# Editing a helical minibinder against Bartonella FlgN

A lone tyrosine stands out among the leucines and polar side chains of the binding site on FlgN, a flagellar protein from Bartonella. It lies toward one end of a long helical surface, which faces an 82-residue minibinder.

Target sequence: MSVVQYGDDSFAAKAKVLDNNLIDRDWAMTKFVAAVKGLAQVVDYESNMLESSGIPDYEEINLCKIRGLRDLNKSMSDVRRYMNQDIEHEVESLLSDLQEKLQRNSELLQTNLNAVNDLSQAMQLSGLAKELEE

Starting binder: MSKAVEALADYAEGKDPDLEEIVEMLEEAKEQVEKDGSLASKLHYKSLLNQAISFVQVAVIRKGEITDQERKVLKLLFEEVN

Structure prediction before any mutation:
Amino acid sequence: MSVVQYGDDSFAAKAKVLDNNLIDRDWAMTKFVAAVKGLAQVVDYESNMLESSGIPDYEEINLCKIRGLRDLNKSMSDVRRYMNQDIEHEVESLLSDLQEKLQRNSELLQTNLNAVNDLSQAMQLSGLAKELEE
Amino acid sequence: MSKAVEALADYAEGKDPDLEEIVEMLEEAKEQVEKDGSLASKLHYKSLLNQAISFVQVAVIRKGEITDQERKVLKLLFEEVN
Repeated sequence: MSVVQYGDDSFAAKAKVLDNNLIDRDWAMTKFVAAVKGLAQVVDYESNMLESSGIPDYEEINLCKIRGLRDLNKSMSDVRRYMNQDIEHEVESLLSDLQEKLQRNSELLQTNLNAVNDLSQAMQLSGLAKELEE
Repeated sequence: MSKAVEALADYAEGKDPDLEEIVEMLEEAKEQVEKDGSLASKLHYKSLLNQAISFVQVAVIRKGEITDQERKVLKLLFEEVN
């Protein structure tokens, strides 16, 4: 029966691991929060332009969204290594808020797409009228 | 889930899939994710799917296509989460 003997060495190694884990965990969570907020800012910027009848620079915005998704994937993978109940709750809260923003953004994009389709249909009817010339 | 990846791969290979069908497949994949995994994992994967949907929507709005960079990154991101 040597369970207690392993406890001494295991306790010292466990204490050292906990110290390193706290530093690594804080860094992983900092990166994850930044990734979520960065992507949310890009998505909200696009959404606000769509609501205000602005014209988004979709190429620039999509590049920012790609970068945000890469950061989200990498930081999520890092955070998963330190997952506990408190971290999981925080992650779920941040991602739920992000999902609401992503859903709103998709709805605004769909509305814009539908308006483009409606305008194209109206222009086809007008094109048949030919105007006069020609 | 794999239907969504297959649809994006077909699009990346220059096939002409119906963009409406791609959106439908991506929405179906989102629903299946809600059945599997932890909530955090589900929400993470849904973020990727929602962005893929938005890229297709923007492609339609621009009367264009998903760029090569967008296709490659989405493929890699889906593989990493897989």

All structures and effects described here are computed predictions rather than measurements, and real binding may differ.

Helix 3 of the starting binder supplies most of the interface. Its first turns meet target Arg80, Glu92 and Leu95, its middle crosses target Leu69, Gln99 and Leu102, and its last turns reach the target's tyrosine, Tyr58, along with Leu109 and Leu113. Each variant is built on and compared with the template, the best design so far.

## Along helix 3

The first variant carries S41E, Q51M and E80K, and predicted affinity is essentially unchanged. Binder Glu41 forms a salt bridge with target Arg80, where serine makes a hydrogen bond. Binder Met51 keeps glutamine's contact with target Leu69 but trades Leu102 for Leu39 and Lys65. Position 80, on binder helix 4, only grazes target Asn73 with either charge. The new contacts bring no net benefit, so the starting design remains the template.

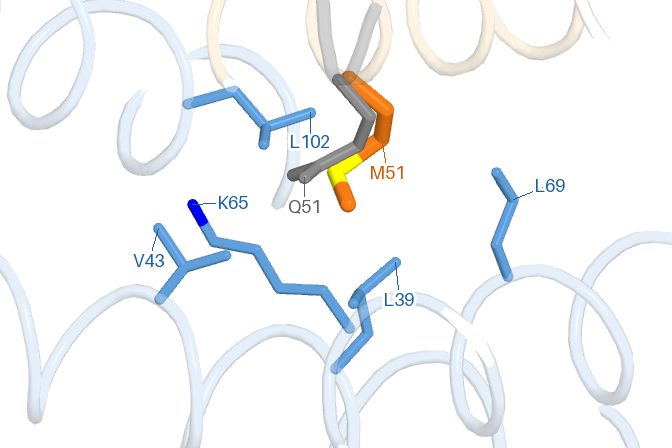
Q51M beside target Leu39, Lys65, Leu69 and Leu102, with the old side chain in gray, the new one in orange and target residues in blue. Each close-up shows one of several predicted models, with close polar atoms joined by dashes; the description keeps to bonds found in a majority of the models.

With K46Y, V58E and R62K, predicted affinity decreases sharply. In the template, binder Val58 rests against target Tyr58 and Leu109, binder Arg62 leans on the same tyrosine, and binder Lys46 hardly reaches target Gln99. The variant cannot be placed reliably on the target. A carboxylate in valine's nonpolar surroundings is a plausible cause, though the edits are not separated.

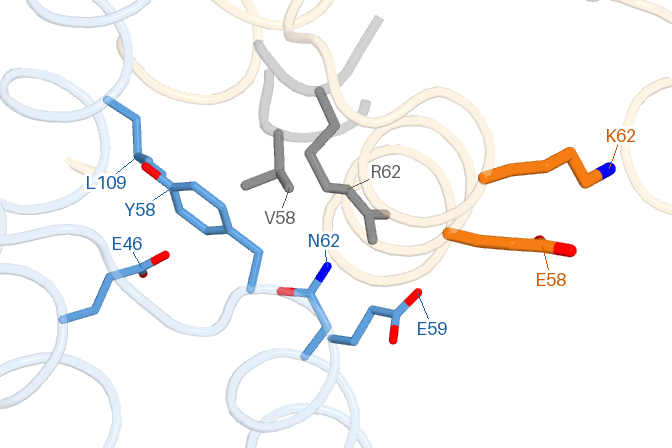
V58E and R62K near target Glu46, Tyr58, Glu59 and Leu109, with the variant overlaid on the template's pose.

Combining K30E, I53A, F55Y and V60A gives a large decrease in predicted affinity, and the binding mode becomes uncertain. The template's Phe55 lies against target Asn62, Lys65 and Ile66, and its Val60 covers target Leu113. Binder Lys30, on helix 2, and Ile53 make only marginal contact. Tyrosine may bring a hydroxyl where there is little room, while the alanines remove nonpolar surface.

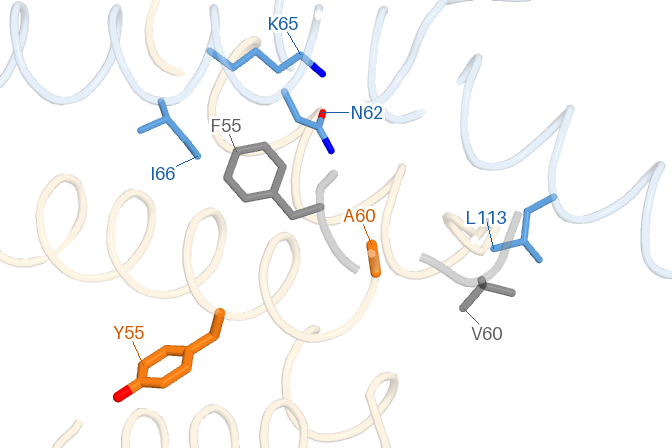
F55Y and V60A superposed on the template's pose, with target Asn62, Lys65, Ile66 and Leu113.

## The ends of helix 3

L48F, V58L, I61F and L76I come next, and predicted affinity decreases greatly. In the template, binder Ile61 fits against target Leu109, Asn112 and Leu113, a turn beyond binder Val58. Binder Leu48 only brushes target Leu69, and binder Leu76 has no lasting target contact. No dependable complex emerges for the variant. Since every edit stays hydrophobic, shape is the likelier problem, either at the interface or within the binder.

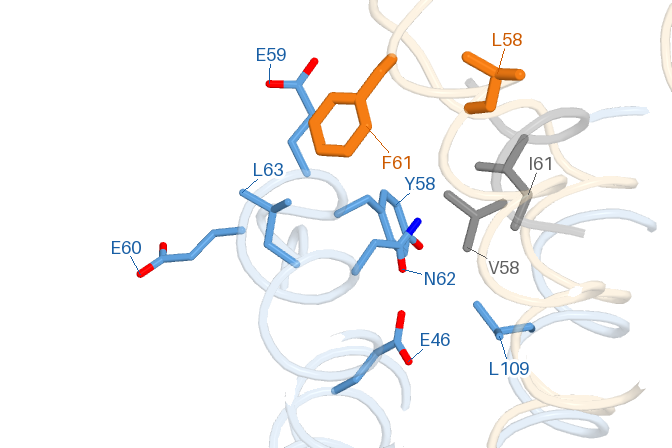
I61F and V58L laid over the template's pose, near target Glu46, Tyr58, Asn62 and Leu109.

For L43K, I61V and R62H, the result is a steep decrease in predicted affinity, with no trustworthy pose. Binder Leu43 ordinarily sits against target Glu92 and Leu95. Lysine could in principle pair with the glutamate, but it also brings charge up to the leucine. At the other end, valine shortens binder Ile61 and histidine replaces the arginine lying on target Tyr58, so both ends may suffer.

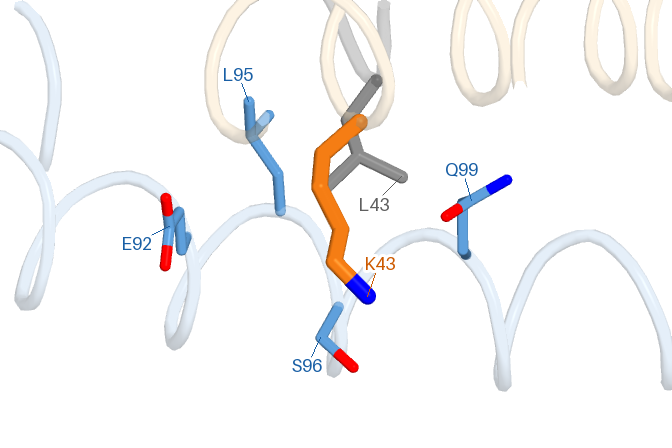
L43K with target Glu92, Leu95, Ser96 and Gln99.

A40L is paired with I61Y, and predicted affinity decreases markedly. The binder adopts a different pose, in which neither new residue holds a steady contact. The template's Ala40 sits just within reach of target Met76, Val91, Glu92 and Leu95, where leucine may be too large. Tyrosine may likewise fit poorly where binder Ile61 meets target Leu109 and Leu113.

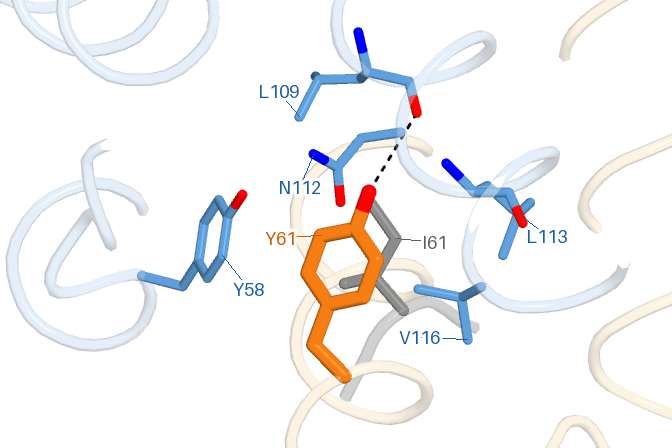
I61Y with target Tyr58, Leu109, Asn112, Leu113 and Val116.

L39H with R62K leaves predicted affinity about level, and the template stays. Binder His39 lies against target Glu92 as leucine does, and binder Lys62 takes over arginine's contact with target Tyr58. Both positions appear to have some latitude. This also suggests that R62K is not the main cause of the earlier loss alongside K46Y and V58E.

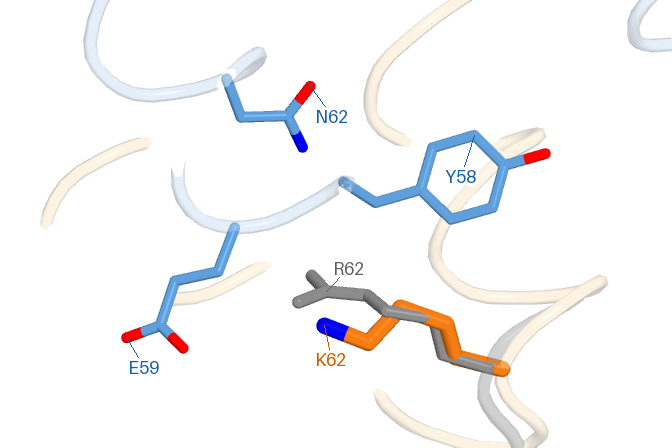
R62K beside target Tyr58, Glu59 and Asn62.

With S41T, I53Q and V58W, predicted affinity increases. Binder Thr41 preserves the hydrogen bond to target Arg80, and binder Gln53 forms one to target Ser106, a hydroxyl that isoleucine scarcely reaches and cannot pair with. Binder Trp58 retains valine's contacts with target Tyr58 and Leu109, extends to Pro56 and hydrogen-bonds to Glu46.

The pose also shifts. Binder helix 1 gains contacts, with Ser2 bonding to target Asn73 and Val5 meeting target Leu69 and Arg70. Meanwhile, binder His44 loses its hydrogen bond to target Asn73, and binder Ser47 and the Leu43 backbone lose theirs to target Gln99. No single edit can claim the gain, and all three enter the template.

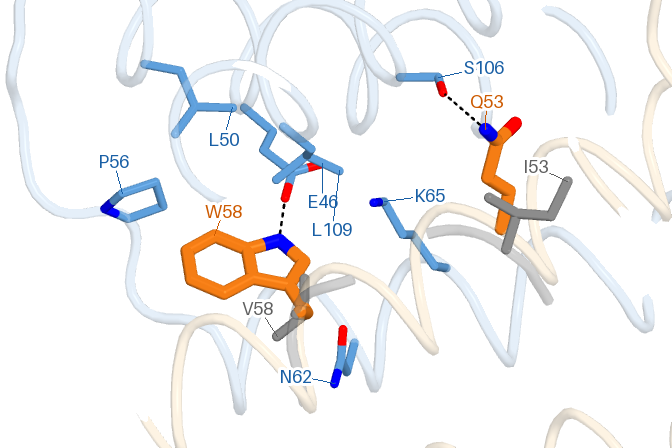
V58W and I53Q among target Glu46, Pro56, Ser106 and Leu109.

## The central leucines and helix 1

V5M, S47I, Q53T and L74N together decrease predicted affinity by a wide margin, leaving no reliable pose. The template's Val5 touches target Leu69, Arg70 and Asn73, while its Ser47 sits loosely near target Leu72, Leu98, Gln99 and Leu102. Methionine or isoleucine could crowd these sites, and threonine may fall short of glutamine's bond to target Ser106. Binder Leu74 has little target contact, but asparagine there could unsettle helix 4.

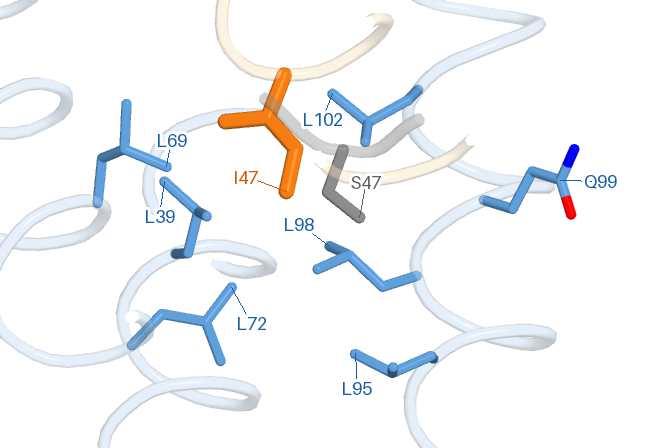
S47I with target Leu69, Leu72, Leu95, Leu98, Gln99 and Leu102.

The variant with L43I and H44F shows a large decrease in predicted affinity and cannot be positioned with confidence. In the template, binder Leu43 contacts target Glu92 and Leu95, and binder His44 contacts target Leu72, Asn73 and Met76. Isoleucine branches closer to the backbone than leucine, which may spoil the fit, while phenylalanine removes histidine's polar atoms. This pair alone cannot show which matters.

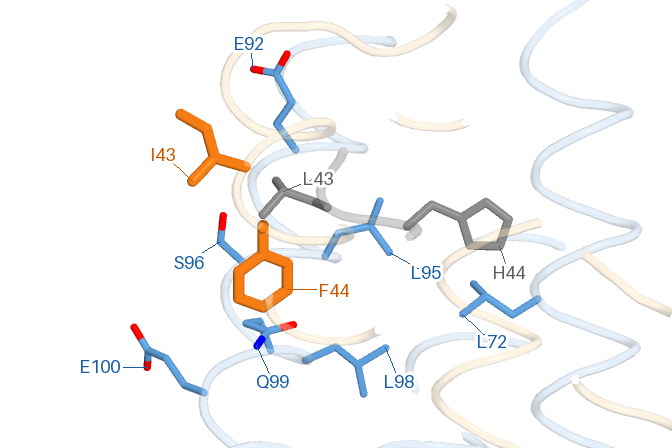
H44F and L43I overlaid on the template's pose, with target Leu72, Glu92, Leu95 and Gln99.

After M1V, L8V and F55I, predicted affinity decreases strongly. Binder Val8 loses leucine's contact with target Leu69 and only skims Ile66. Binder Ile55 meets target Asn62 and Ile66, whereas phenylalanine meets Asn62 and Lys65. The binder's first residue stays marginal. Elsewhere, among other rearrangements, binder Gln57 loses its hydrogen bond to target Gln110. The smaller side chains at 8 and 55 probably fill the central interface less well.

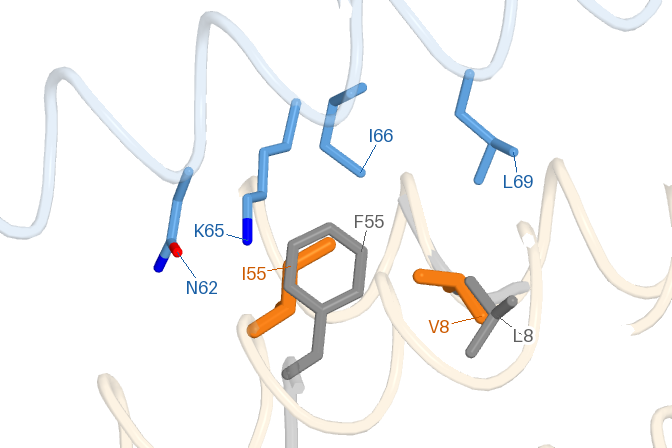
F55I and L8V near target Asn62, Lys65, Ile66 and Leu69.

## The loops and the tyrosine end

G64Y and E65P alter the loop after helix 3, and predicted affinity decreases. Binder Tyr64 lies on target Val116 and Ser120, where glycine hardly touches Val116. Binder position 65 stays peripheral, and binder Asp36 gains a salt bridge to target Arg80. These added contacts do not explain the loss. Removing a flexible glycine and adding a rigid proline may strain the loop.

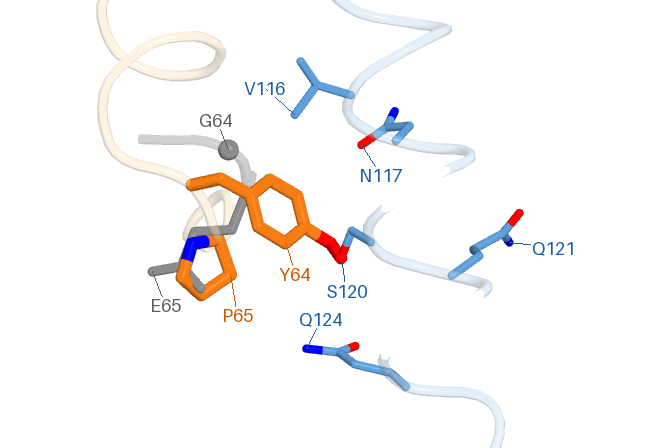
G64Y and E65P with target Val116, Ser120 and Gln124.

Introducing A9K and W58V brings a severe decrease in predicted affinity, with no well-defined complex. Binder Ala9, on helix 1, sits directly against target Ile66, where a long, charged lysine may not fit. Returning to valine at binder position 58 removes the ring that reaches target Glu46 and Pro56. Valine does support a pose in the starting design, which makes Lys9 the stronger suspect.

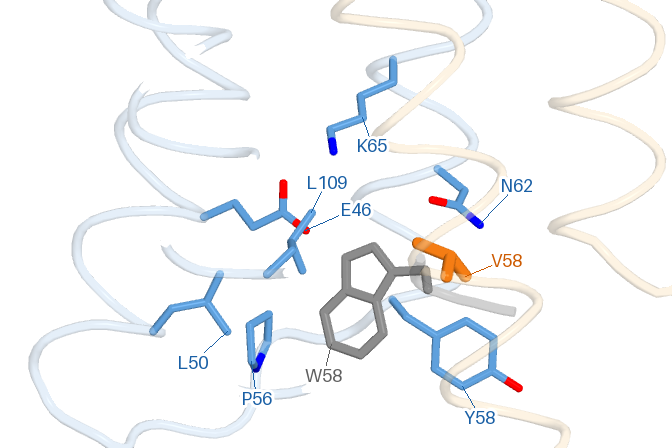
W58V placed on the template's pose, beside target Glu46, Pro56, Tyr58 and Leu109.

P17E and E65K change two binder loops, and predicted affinity increases. Position 17 has no persistent target contact before or after, and position 65 only brushes target Val116 either way. The contacts offer no explanation, although loop conformation or longer-range electrostatics could contribute. Both edits join the template.

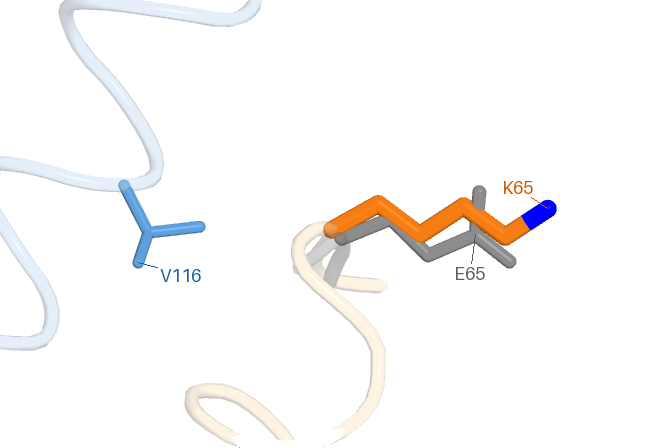
E65K beside target Val116.

## The middle of helix 3

With H44F, S47V, N50L and W58V, predicted affinity increases, and this variant becomes the template. Binder Val47 settles against target Leu98 and Leu102, which serine only approaches. Binder Leu50 gives up asparagine's hydrogen bond to target Gln99 and lies along Gln99, Leu102 and Gln103. Binder Phe44 keeps histidine's contacts with target Leu72 and Asn73 but not Met76. Binder Val58 holds target Tyr58 and Leu109 while releasing Glu46 and Pro56.

A more nonpolar face plausibly suits the target's leucines, though the credit is shared. H44F and W58V are evidently acceptable in this setting, which points toward their earlier partners, L43I and A9K, as likely liabilities.

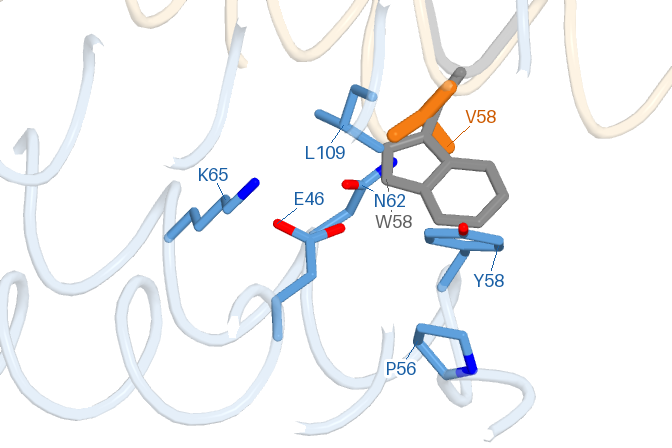
W58V with target Glu46, Pro56, Tyr58 and Leu109.

F44H with V47M decreases predicted affinity substantially. The pose shifts, and binder Met47 lies on target Leu72, Met76 and Leu95 instead of Leu98 and Leu102. Binder His44 bonds to target Arg80, leaving Leu72 and Asn73. On helix 1, binder Ser2 loses target Asn73, and binder Val5 loses target Leu69 and Arg70. Because earlier templates accommodate His44, the longer methionine may be what pushes the binder out of register.

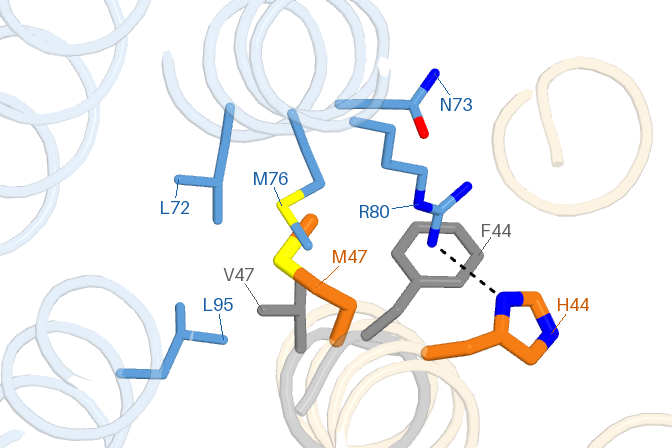
V47M and F44H with target Leu72, Asn73, Met76, Arg80 and Leu95, the template overlaid on the variant's pose.

## The whole interface

The best design carries P17E, S41T, H44F, S47V, N50L, I53Q and E65K, with position 58 back at valine. Its modelled interface is confident, and its predicted affinity shows a large increase over the start.

Final binder: MSKAVEALADYAEGKDEDLEEIVEMLEEAKEQVEKDGSLATKLFYKVLLLQAQSFVQVAVIRKGKITDQERKVLKLLFEEVN

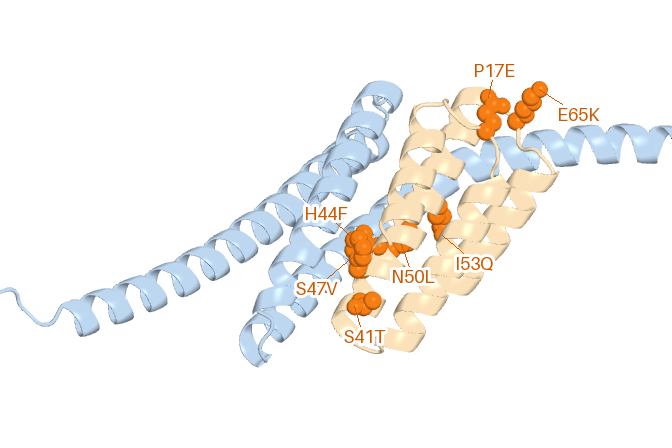
The final complex, with the target in pale blue, the binder in pale orange and side chains that differ from the start as orange spheres.

The predictions favor a long helix with a closely fitted nonpolar middle. Binder Leu43, Phe44, Val47 and Leu50 cover target Leu72, Leu95, Leu98 and Leu102. Further along, binder Phe55 lies on target Asn62 and Lys65, and binder Val58, Val60 and Ile61 cover target Tyr58, Leu109 and Leu113. Tryptophan is also accommodated at binder position 58.

Polar target residues are matched by polar partners: a hydroxyl or carboxylate at binder position 41 for target Arg80, and glutamines at binder positions 53 and 57 for target Ser106 and Gln110. On helix 1, compact Val5 and Ala9 sit against target Leu69 and Ile66. The loops appear to matter too, with binder Glu17 and Lys65 favored as a pair.

The predictions disfavor variants that put charge at binder positions 9, 43 or 58, replace Leu43, Phe55 or Ile61, enlarge Ala40, go beyond valine's size at 47, or stiffen the loop after helix 3. Each of those changes comes with other edits, so these cautions are inferences. Overall, predicted affinity seems to depend more on side chains that fit the target's surface than on added bulk or extra contacts.